The target is an ATP-dependent DNA ligase family profile domain-containing protein from the TACK group.

Target sequence: MKLKRDYRAELTDTLDLVVVGAFYGRGRKAGIPSSFLMAVYDPERDVFKTVCKVGTGFTDEQLAYANKLIEGYRVDRKPARVESLMKPDFWVEPKVVWEITAAEITLSPIHTCAFNVIERNTGLALRFPRFIRFREDKAAEDATTEKEVIEMYKRQRHAVS

Starting minibinder sequence: MSPEVREQYRRGIAQRGVDMSDNEFDNFAETFRRVLAIRGLGSADRFSEAKADEFVEMWREVQ

All structures here, and all judgments of whether a mutation helps, hurts or preserves binding, are computed rather than measured.

The first design makes Asn23→Arg in the binder's second helix, where the asparagine hydrogen-bonds to target Asp89. The mutation is predicted to strengthen binding, and it is carried forward. Arg23 forms a salt bridge with Asp89 and lies against target Tyr24, while binder Glu30 gains a salt bridge to target Lys87. Arginine probably suits this spot because it offers the carboxylate a positive charge and is long enough to reach the neighboring aromatic residue.

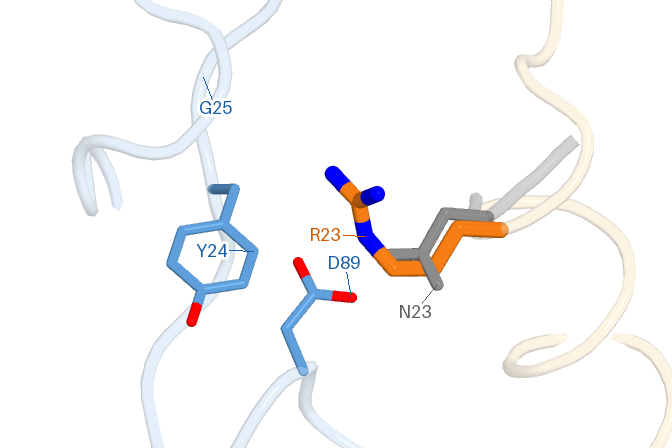
Asn23→Arg beside target Tyr24, Gly25 and Asp89, with the old side chain in gray, the new one in orange and target residues in blue. Dashes in these pictures mark polar contacts in a single prediction; the text counts only contacts that most of the models share.

Next come Glu24→Asp and Arg34→Trp together. Binder Glu24 forms a salt bridge with target Arg26, and binder Arg34 rests on target Leu85. Carrying both, the binder is predicted to be severely impaired relative to the best design so far. No reliable bound arrangement emerges. A shorter acid may reach Arg26 poorly, or the bulky indole may not fit beside Leu85, but the effects cannot be separated.

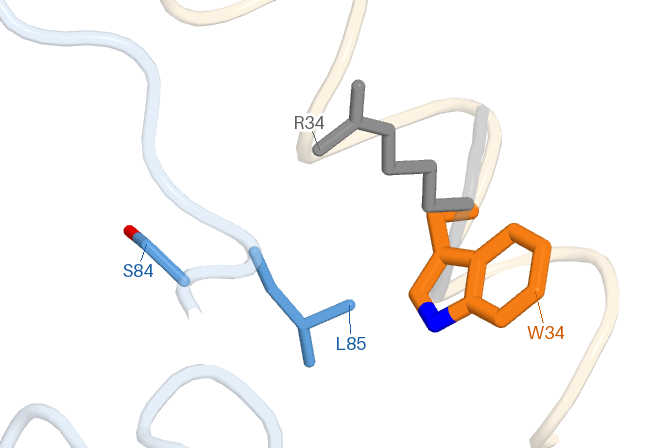
Arg34→Trp with target Ser84 and Leu85.

Asp19→Trp and Thr31→Phe replace a loop residue that pairs with target Arg26 and a helix 2 residue that touches target Leu85 and Met86, hydrogen-bonding to the Leu85 backbone. The modelled association is strongly disfavored relative to the best design so far, and the binder's placement becomes uncertain. Both mutations trade a small polar partner for a large ring, so lost polar interactions or crowding at either site could be responsible.

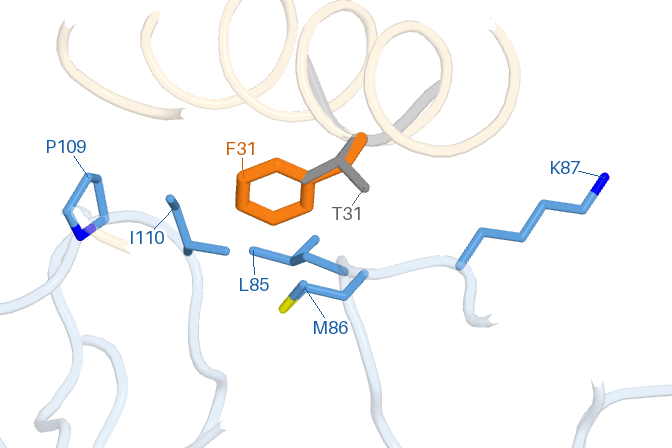
Thr31→Phe overlaid on the earlier design's pose, with target Leu85, Met86, Lys87, Pro109 and Ile110.

Arg39→Glu reverses the charge of a helix 2 residue that only grazes target Pro109 and Asn121. This variant is expected to fall far short of the best design so far, and it has no dependable docked structure. Such light contacts do not explain so large a loss, though the charge reversal may contribute.

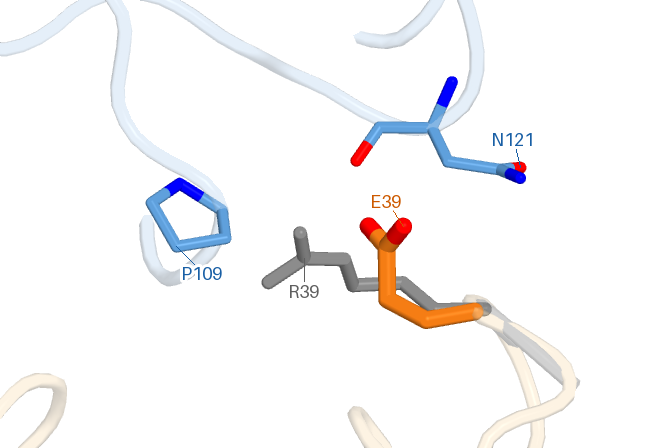
Arg39→Glu superimposed on the earlier pose, near target Pro109 and Asn121.

In helix 3, Glu61→Leu changes a residue that brushes the target loop from Leu107 to Ile110. The mutation greatly strengthens predicted binding and joins Arg23 in the best design so far. Leu61 settles against target Pro109. The likely reason is that a proline ring offers a nonpolar surface, which leucine can cover without the cost of stripping water from a carboxylate.

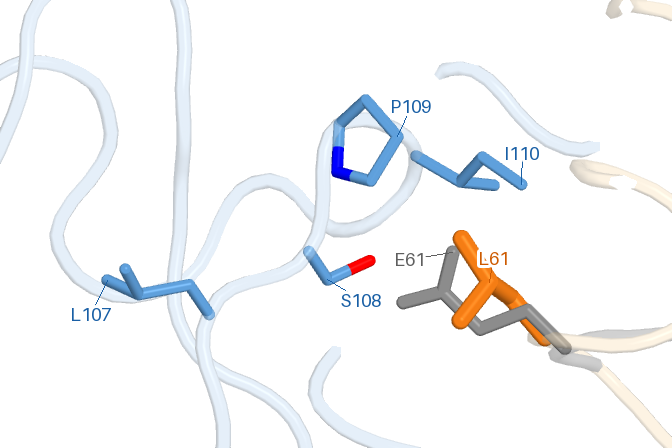
Glu61→Leu next to target Leu107, Ser108, Pro109 and Ile110.

The next design combines Arg23→Asn, at the contact with target Tyr24 and Asp89, and Leu61→Asp, at the contact with target Pro109. With these, the binder's computed binding is much poorer than that of the best design so far. Asn23 keeps only a hydrogen bond to Asp89, and Asp61 makes no lasting contact. Binder Arg39 also loses a hydrogen bond that it makes to the target Asn121 backbone in the Leu61 design. Giving up both the salt bridge and the nonpolar contact plausibly explains the drop.

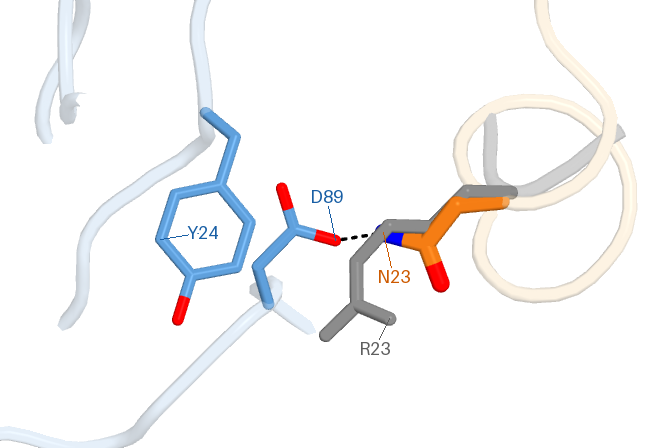
Arg23→Asn with target Tyr24 and Asp89.

Met58→Leu and Val62→Ser both lie in helix 3, where Met58 contacts target Ile110 and Val62 contacts target Met86 and Ile110. Association is predicted to be favored over the best design so far, and both mutations are kept. Leu58 covers target Pro109 as well as Ile110, whereas Ser62 only skims target Lys53, Met86 and Ile110. Leucine may fit this nonpolar patch better, or a small residue at 62 may let the helix seat more comfortably. Neither can be credited alone.

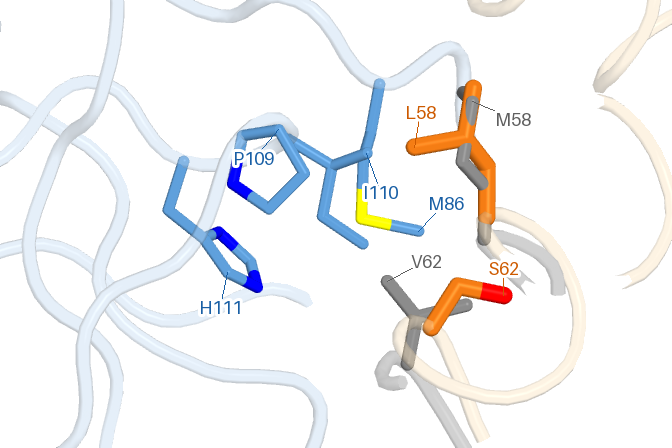
Met58→Leu and Val62→Ser with target Met86, Pro109, Ile110 and His111.

Arg23→Met and Leu61→Thr alter the side chains facing target Tyr24 and Asp89 at one site and target Pro109 at the other. The variant is expected to bind far less well than the best design so far, and it cannot be placed on the target with confidence. Methionine has length but no charge for Asp89, and threonine offers Pro109 less nonpolar surface, so either could contribute.

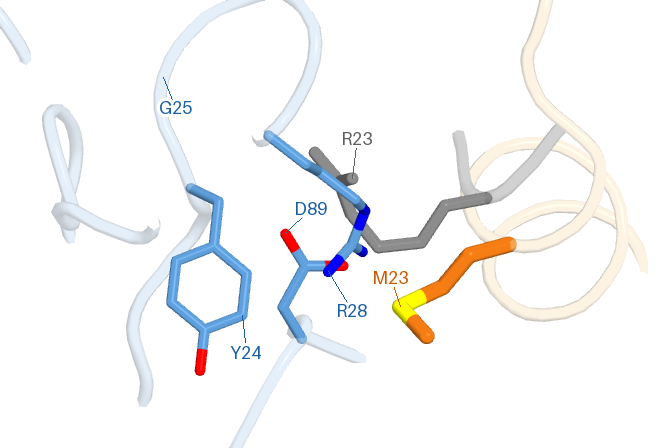
Arg23→Met near target Tyr24, Gly25, Arg28 and Asp89.

Glu7→Ala sits in helix 1, where the glutamate has no persistent contact with the target. It leaves predicted binding essentially unchanged and is not adopted. Alanine makes no steady contact either, so the position probably matters little to recognition.

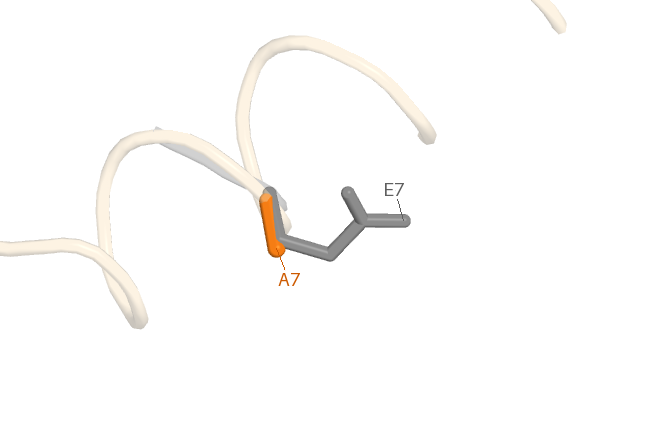
Glu7→Ala, with no target residue close enough to draw.

Ser48→Pro changes a binder loop residue that also lacks a stable target contact. Carrying it, the binder is predicted to be greatly impaired relative to the best design so far. Pro48 does not engage the target, yet helix 2 loses interactions: Asn27 no longer lies against target Lys87, Glu30 loses its salt bridge to that lysine, and Thr31 loses its packing with target Leu85. Binder Arg34 does gain a hydrogen bond to the Leu85 backbone. Proline's restricted backbone may reshape the loop and shift how the helices are presented.

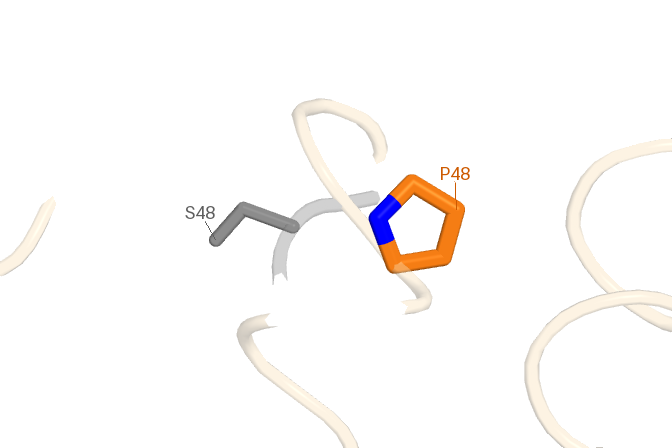
Ser48→Pro, with no target residue within drawing range.

Ile38→Tyr replaces a helix 2 residue nestled among target Leu85, Phe115 and Asn121. The computed association is heavily disfavored relative to the best design so far. No trustworthy complex results, so the reason is a guess: a site that holds a compact branched side chain may lack room for a long, rigid phenol.

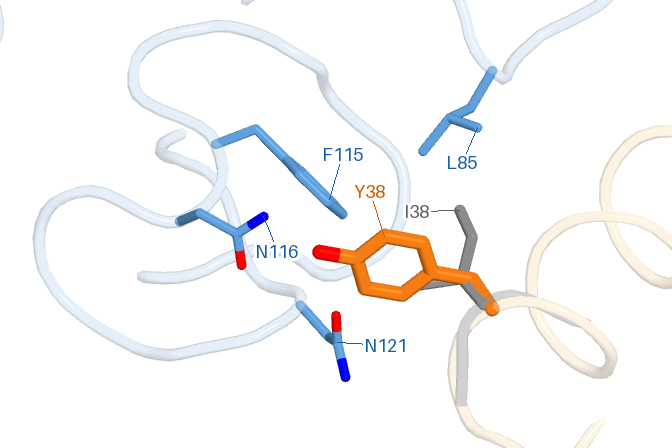
Ile38→Tyr laid onto the earlier pose, among target Leu85, Phe115, Asn116 and Asn121.

Ile13→Val is paired with Arg34→Asn. Ile13, in helix 1, has no regular target partner, while Arg34 hydrogen-bonds to the target Ser84 backbone and leans on target Leu85. The variant is expected to roughly equal the best design so far and is not carried forward. Asn34 still touches Leu85 and bonds to its backbone, while binder Thr31 loses its hold on that leucine and binder Val35 picks up contact with it. The rearranged contacts seem to balance out.

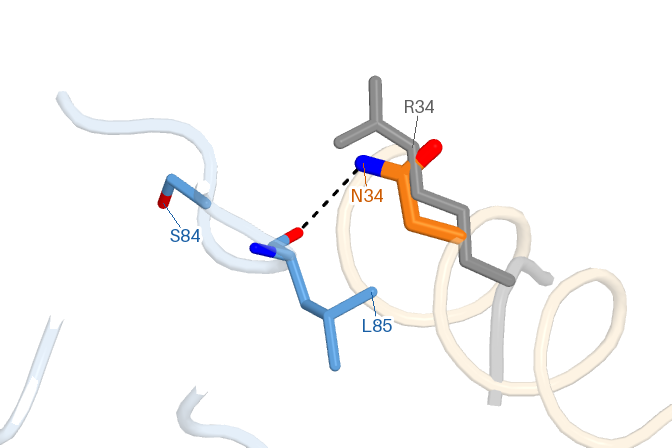
Arg34→Asn beside target Ser84 and Leu85.

Asp19→Asn neutralizes the binder loop residue that forms a salt bridge with target Arg26. Modelled binding stays about the same, and Asp19 remains. Asn19 meets Arg26 through a backbone hydrogen bond instead. The charge at 19 appears dispensable, perhaps because binder Glu24 still pairs with the same arginine.

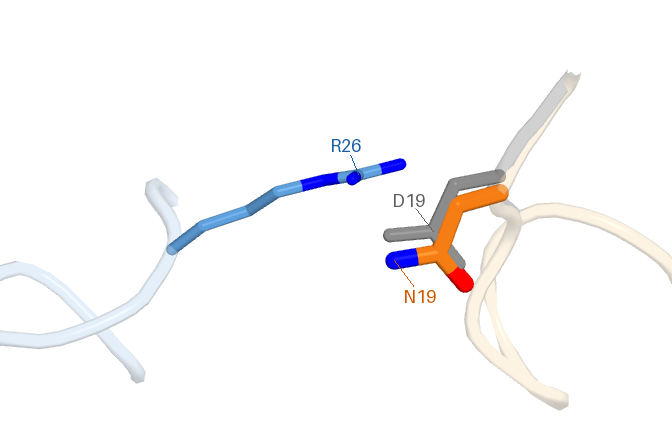
Asp19→Asn with target Arg26.

Ser62→Gln lengthens a side chain that lightly touches target Lys53, Met86 and Ile110. With this mutation, the binder is predicted to bind less well than the best design so far. Gln62 does gain packing against Met86, so the contacts alone do not explain the loss. Fitting a larger polar group beside nonpolar residues may cost more than the contact returns.

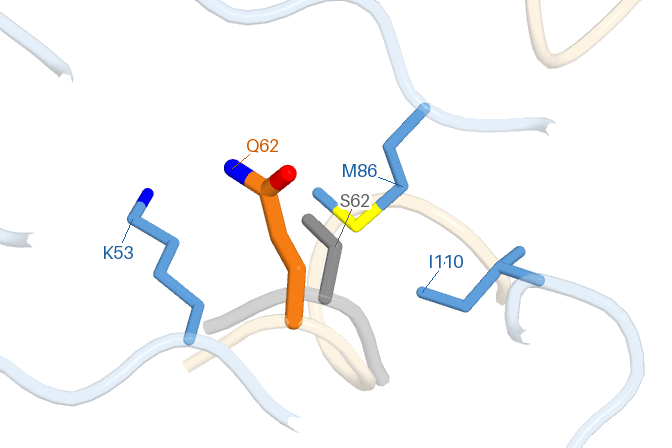
Ser62→Gln facing target Lys53, Met86 and Ile110.

Asp19→Asn now comes with Glu24→Asp, changing both acidic partners of target Arg26. Predicted association is disfavored relative to the best design so far. Asn19 holds no steady contact, and Asp24 loses the salt bridge and sits near the like-charged target Asp89. Because Asp19→Asn alone is neutral, the shorter acid at 24 is the likely cause, although the missing charge at 19 may make it more costly.

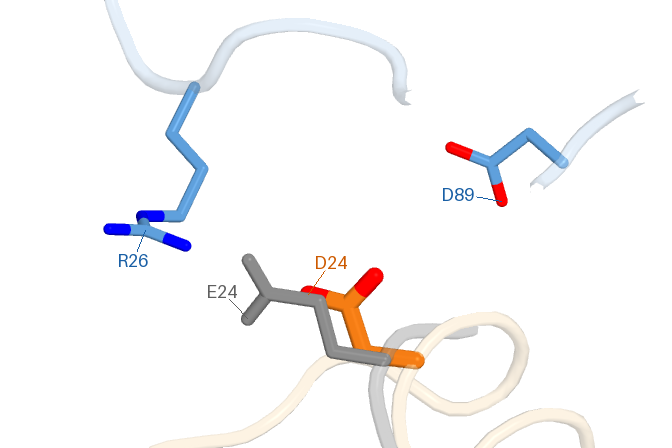
Glu24→Asp with target Arg26 and Asp89.

Thr31→Met and Ile38→Gln both fall on helix 2. Thr31 bonds to the target Leu85 backbone and touches Leu85 and Met86, and Ile38 contacts target Leu85, Phe115 and Asn121. The variant is expected to fall short of the best design so far. Met31 extends to target Ile110 but gives up the hydrogen bond. Gln38 keeps Phe115 and has a backbone hydrogen bond to Asn121, but leaves Leu85. The missing hydroxyl, the reduced nonpolar packing at 38, or both may account for it.

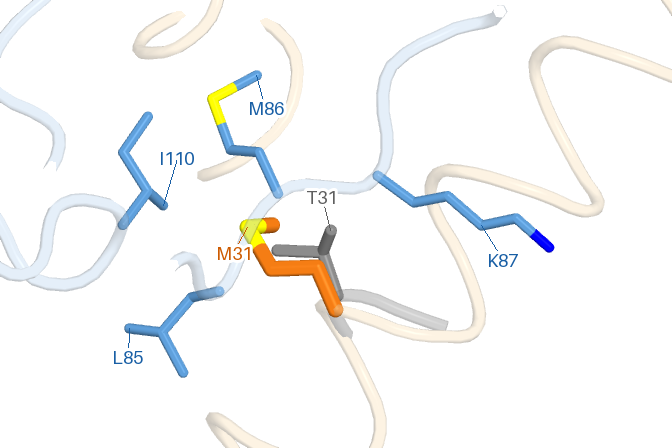
Thr31→Met among target Leu85, Met86, Lys87 and Ile110.

Arg39→Phe replaces a side chain that, in the best design so far, hydrogen-bonds to the backbone of target Asn121. The mutation sharply weakens predicted binding and leaves the bound geometry unresolved. A phenyl ring has neither arginine's charge nor its hydrogen-bond donors, which may be what this site needs.

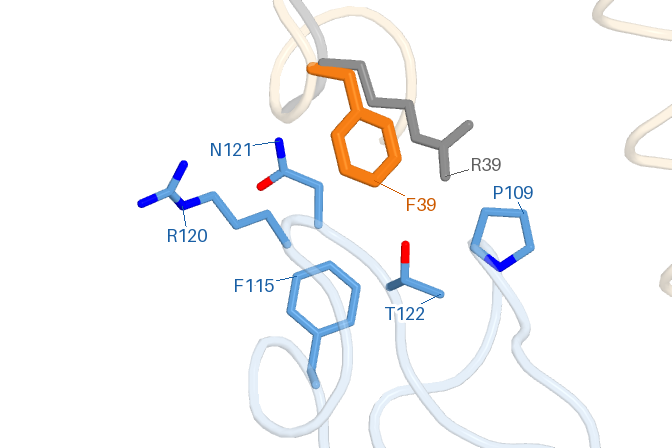
Arg39→Phe placed on the earlier pose, with target Pro109, Phe115, Arg120, Asn121 and Thr122.

Arg23→Val and Ser62→Met change the partner of target Tyr24 and Asp89 and the small residue near target Lys53, Met86 and Ile110. Carrying them, the binder is computed to be far weaker than the best design so far, with no convincing docked position. Valine cannot form the salt bridge, and methionine adds bulk where glutamine was already unfavorable, so both are suspects.

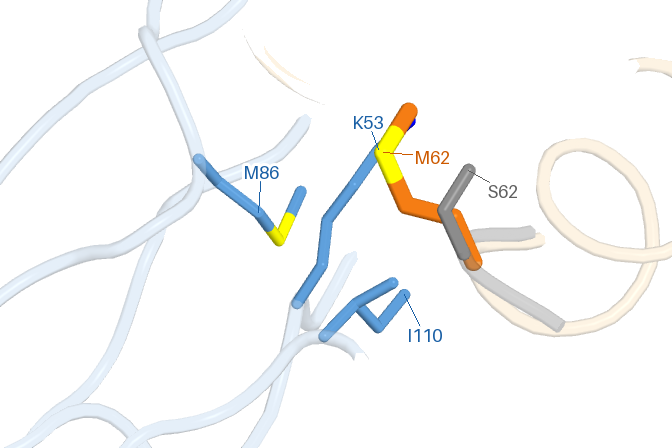
Ser62→Met near target Lys53, Met86 and Ile110.

Arg39→Met puts a flexible, uncharged chain in place of the arginine bonded to the target Asn121 backbone. The modelled association is strongly disfavored relative to the best design so far. Met39 rests against target Pro109, but the hydrogen bond is gone. Since glutamate, phenylalanine and methionine all fare badly here, the position probably depends on arginine's positive charge, its hydrogen-bond donors, or both.

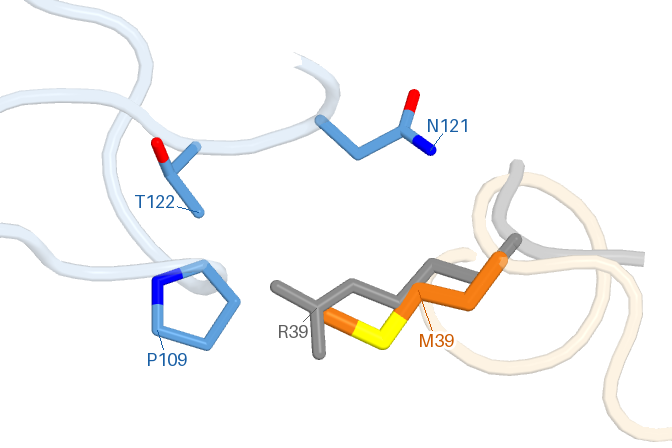
Arg39→Met with target Pro109, Asn121 and Thr122.

The best design overall carries Asn23→Arg, Met58→Leu, Glu61→Leu and Val62→Ser. It is predicted to bind far better than the starting design, with a confidently modelled interface.

Final sequence: MSPEVREQYRRGIAQRGVDMSDREFDNFAETFRRVLAIRGLGSADRFSEAKADEFVELWRLSQ

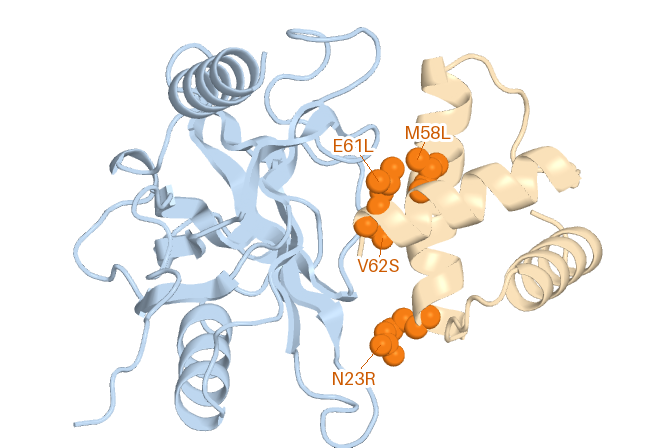
The whole final complex, with the target in pale blue, the binder in pale orange and side chains that differ from the start as orange spheres.

For this target, the predictions favor a binder that matches charges along one part of helix 2. That means arginine at 23 for target Asp89 and Tyr24, and glutamate rather than aspartate at 24 for target Arg26. Binder Asn27 and Glu30 add contacts around target Lys87 and Asp89, though neither is mutated here. Further along, the favored residues are threonine at 31 for the target Leu85 backbone, isoleucine at 38 between target Leu85 and Phe115, and arginine at 39 for the target Asn121 backbone. The evidence for Thr31 comes only from paired mutations.

On helix 3, the predictions favor nonpolar cover for target Pro109 and Ile110, most clearly leucine at 61, with leucine at 58 and a small serine at 62 supported as a pair. Binder positions 7, 13, 19 and 34 tolerate at least some change. The predictions argue against an acid at 61, aromatic bulk at 38, replacing Arg39, long side chains at 62, and proline at loop position 48, even though that residue lies away from the interface.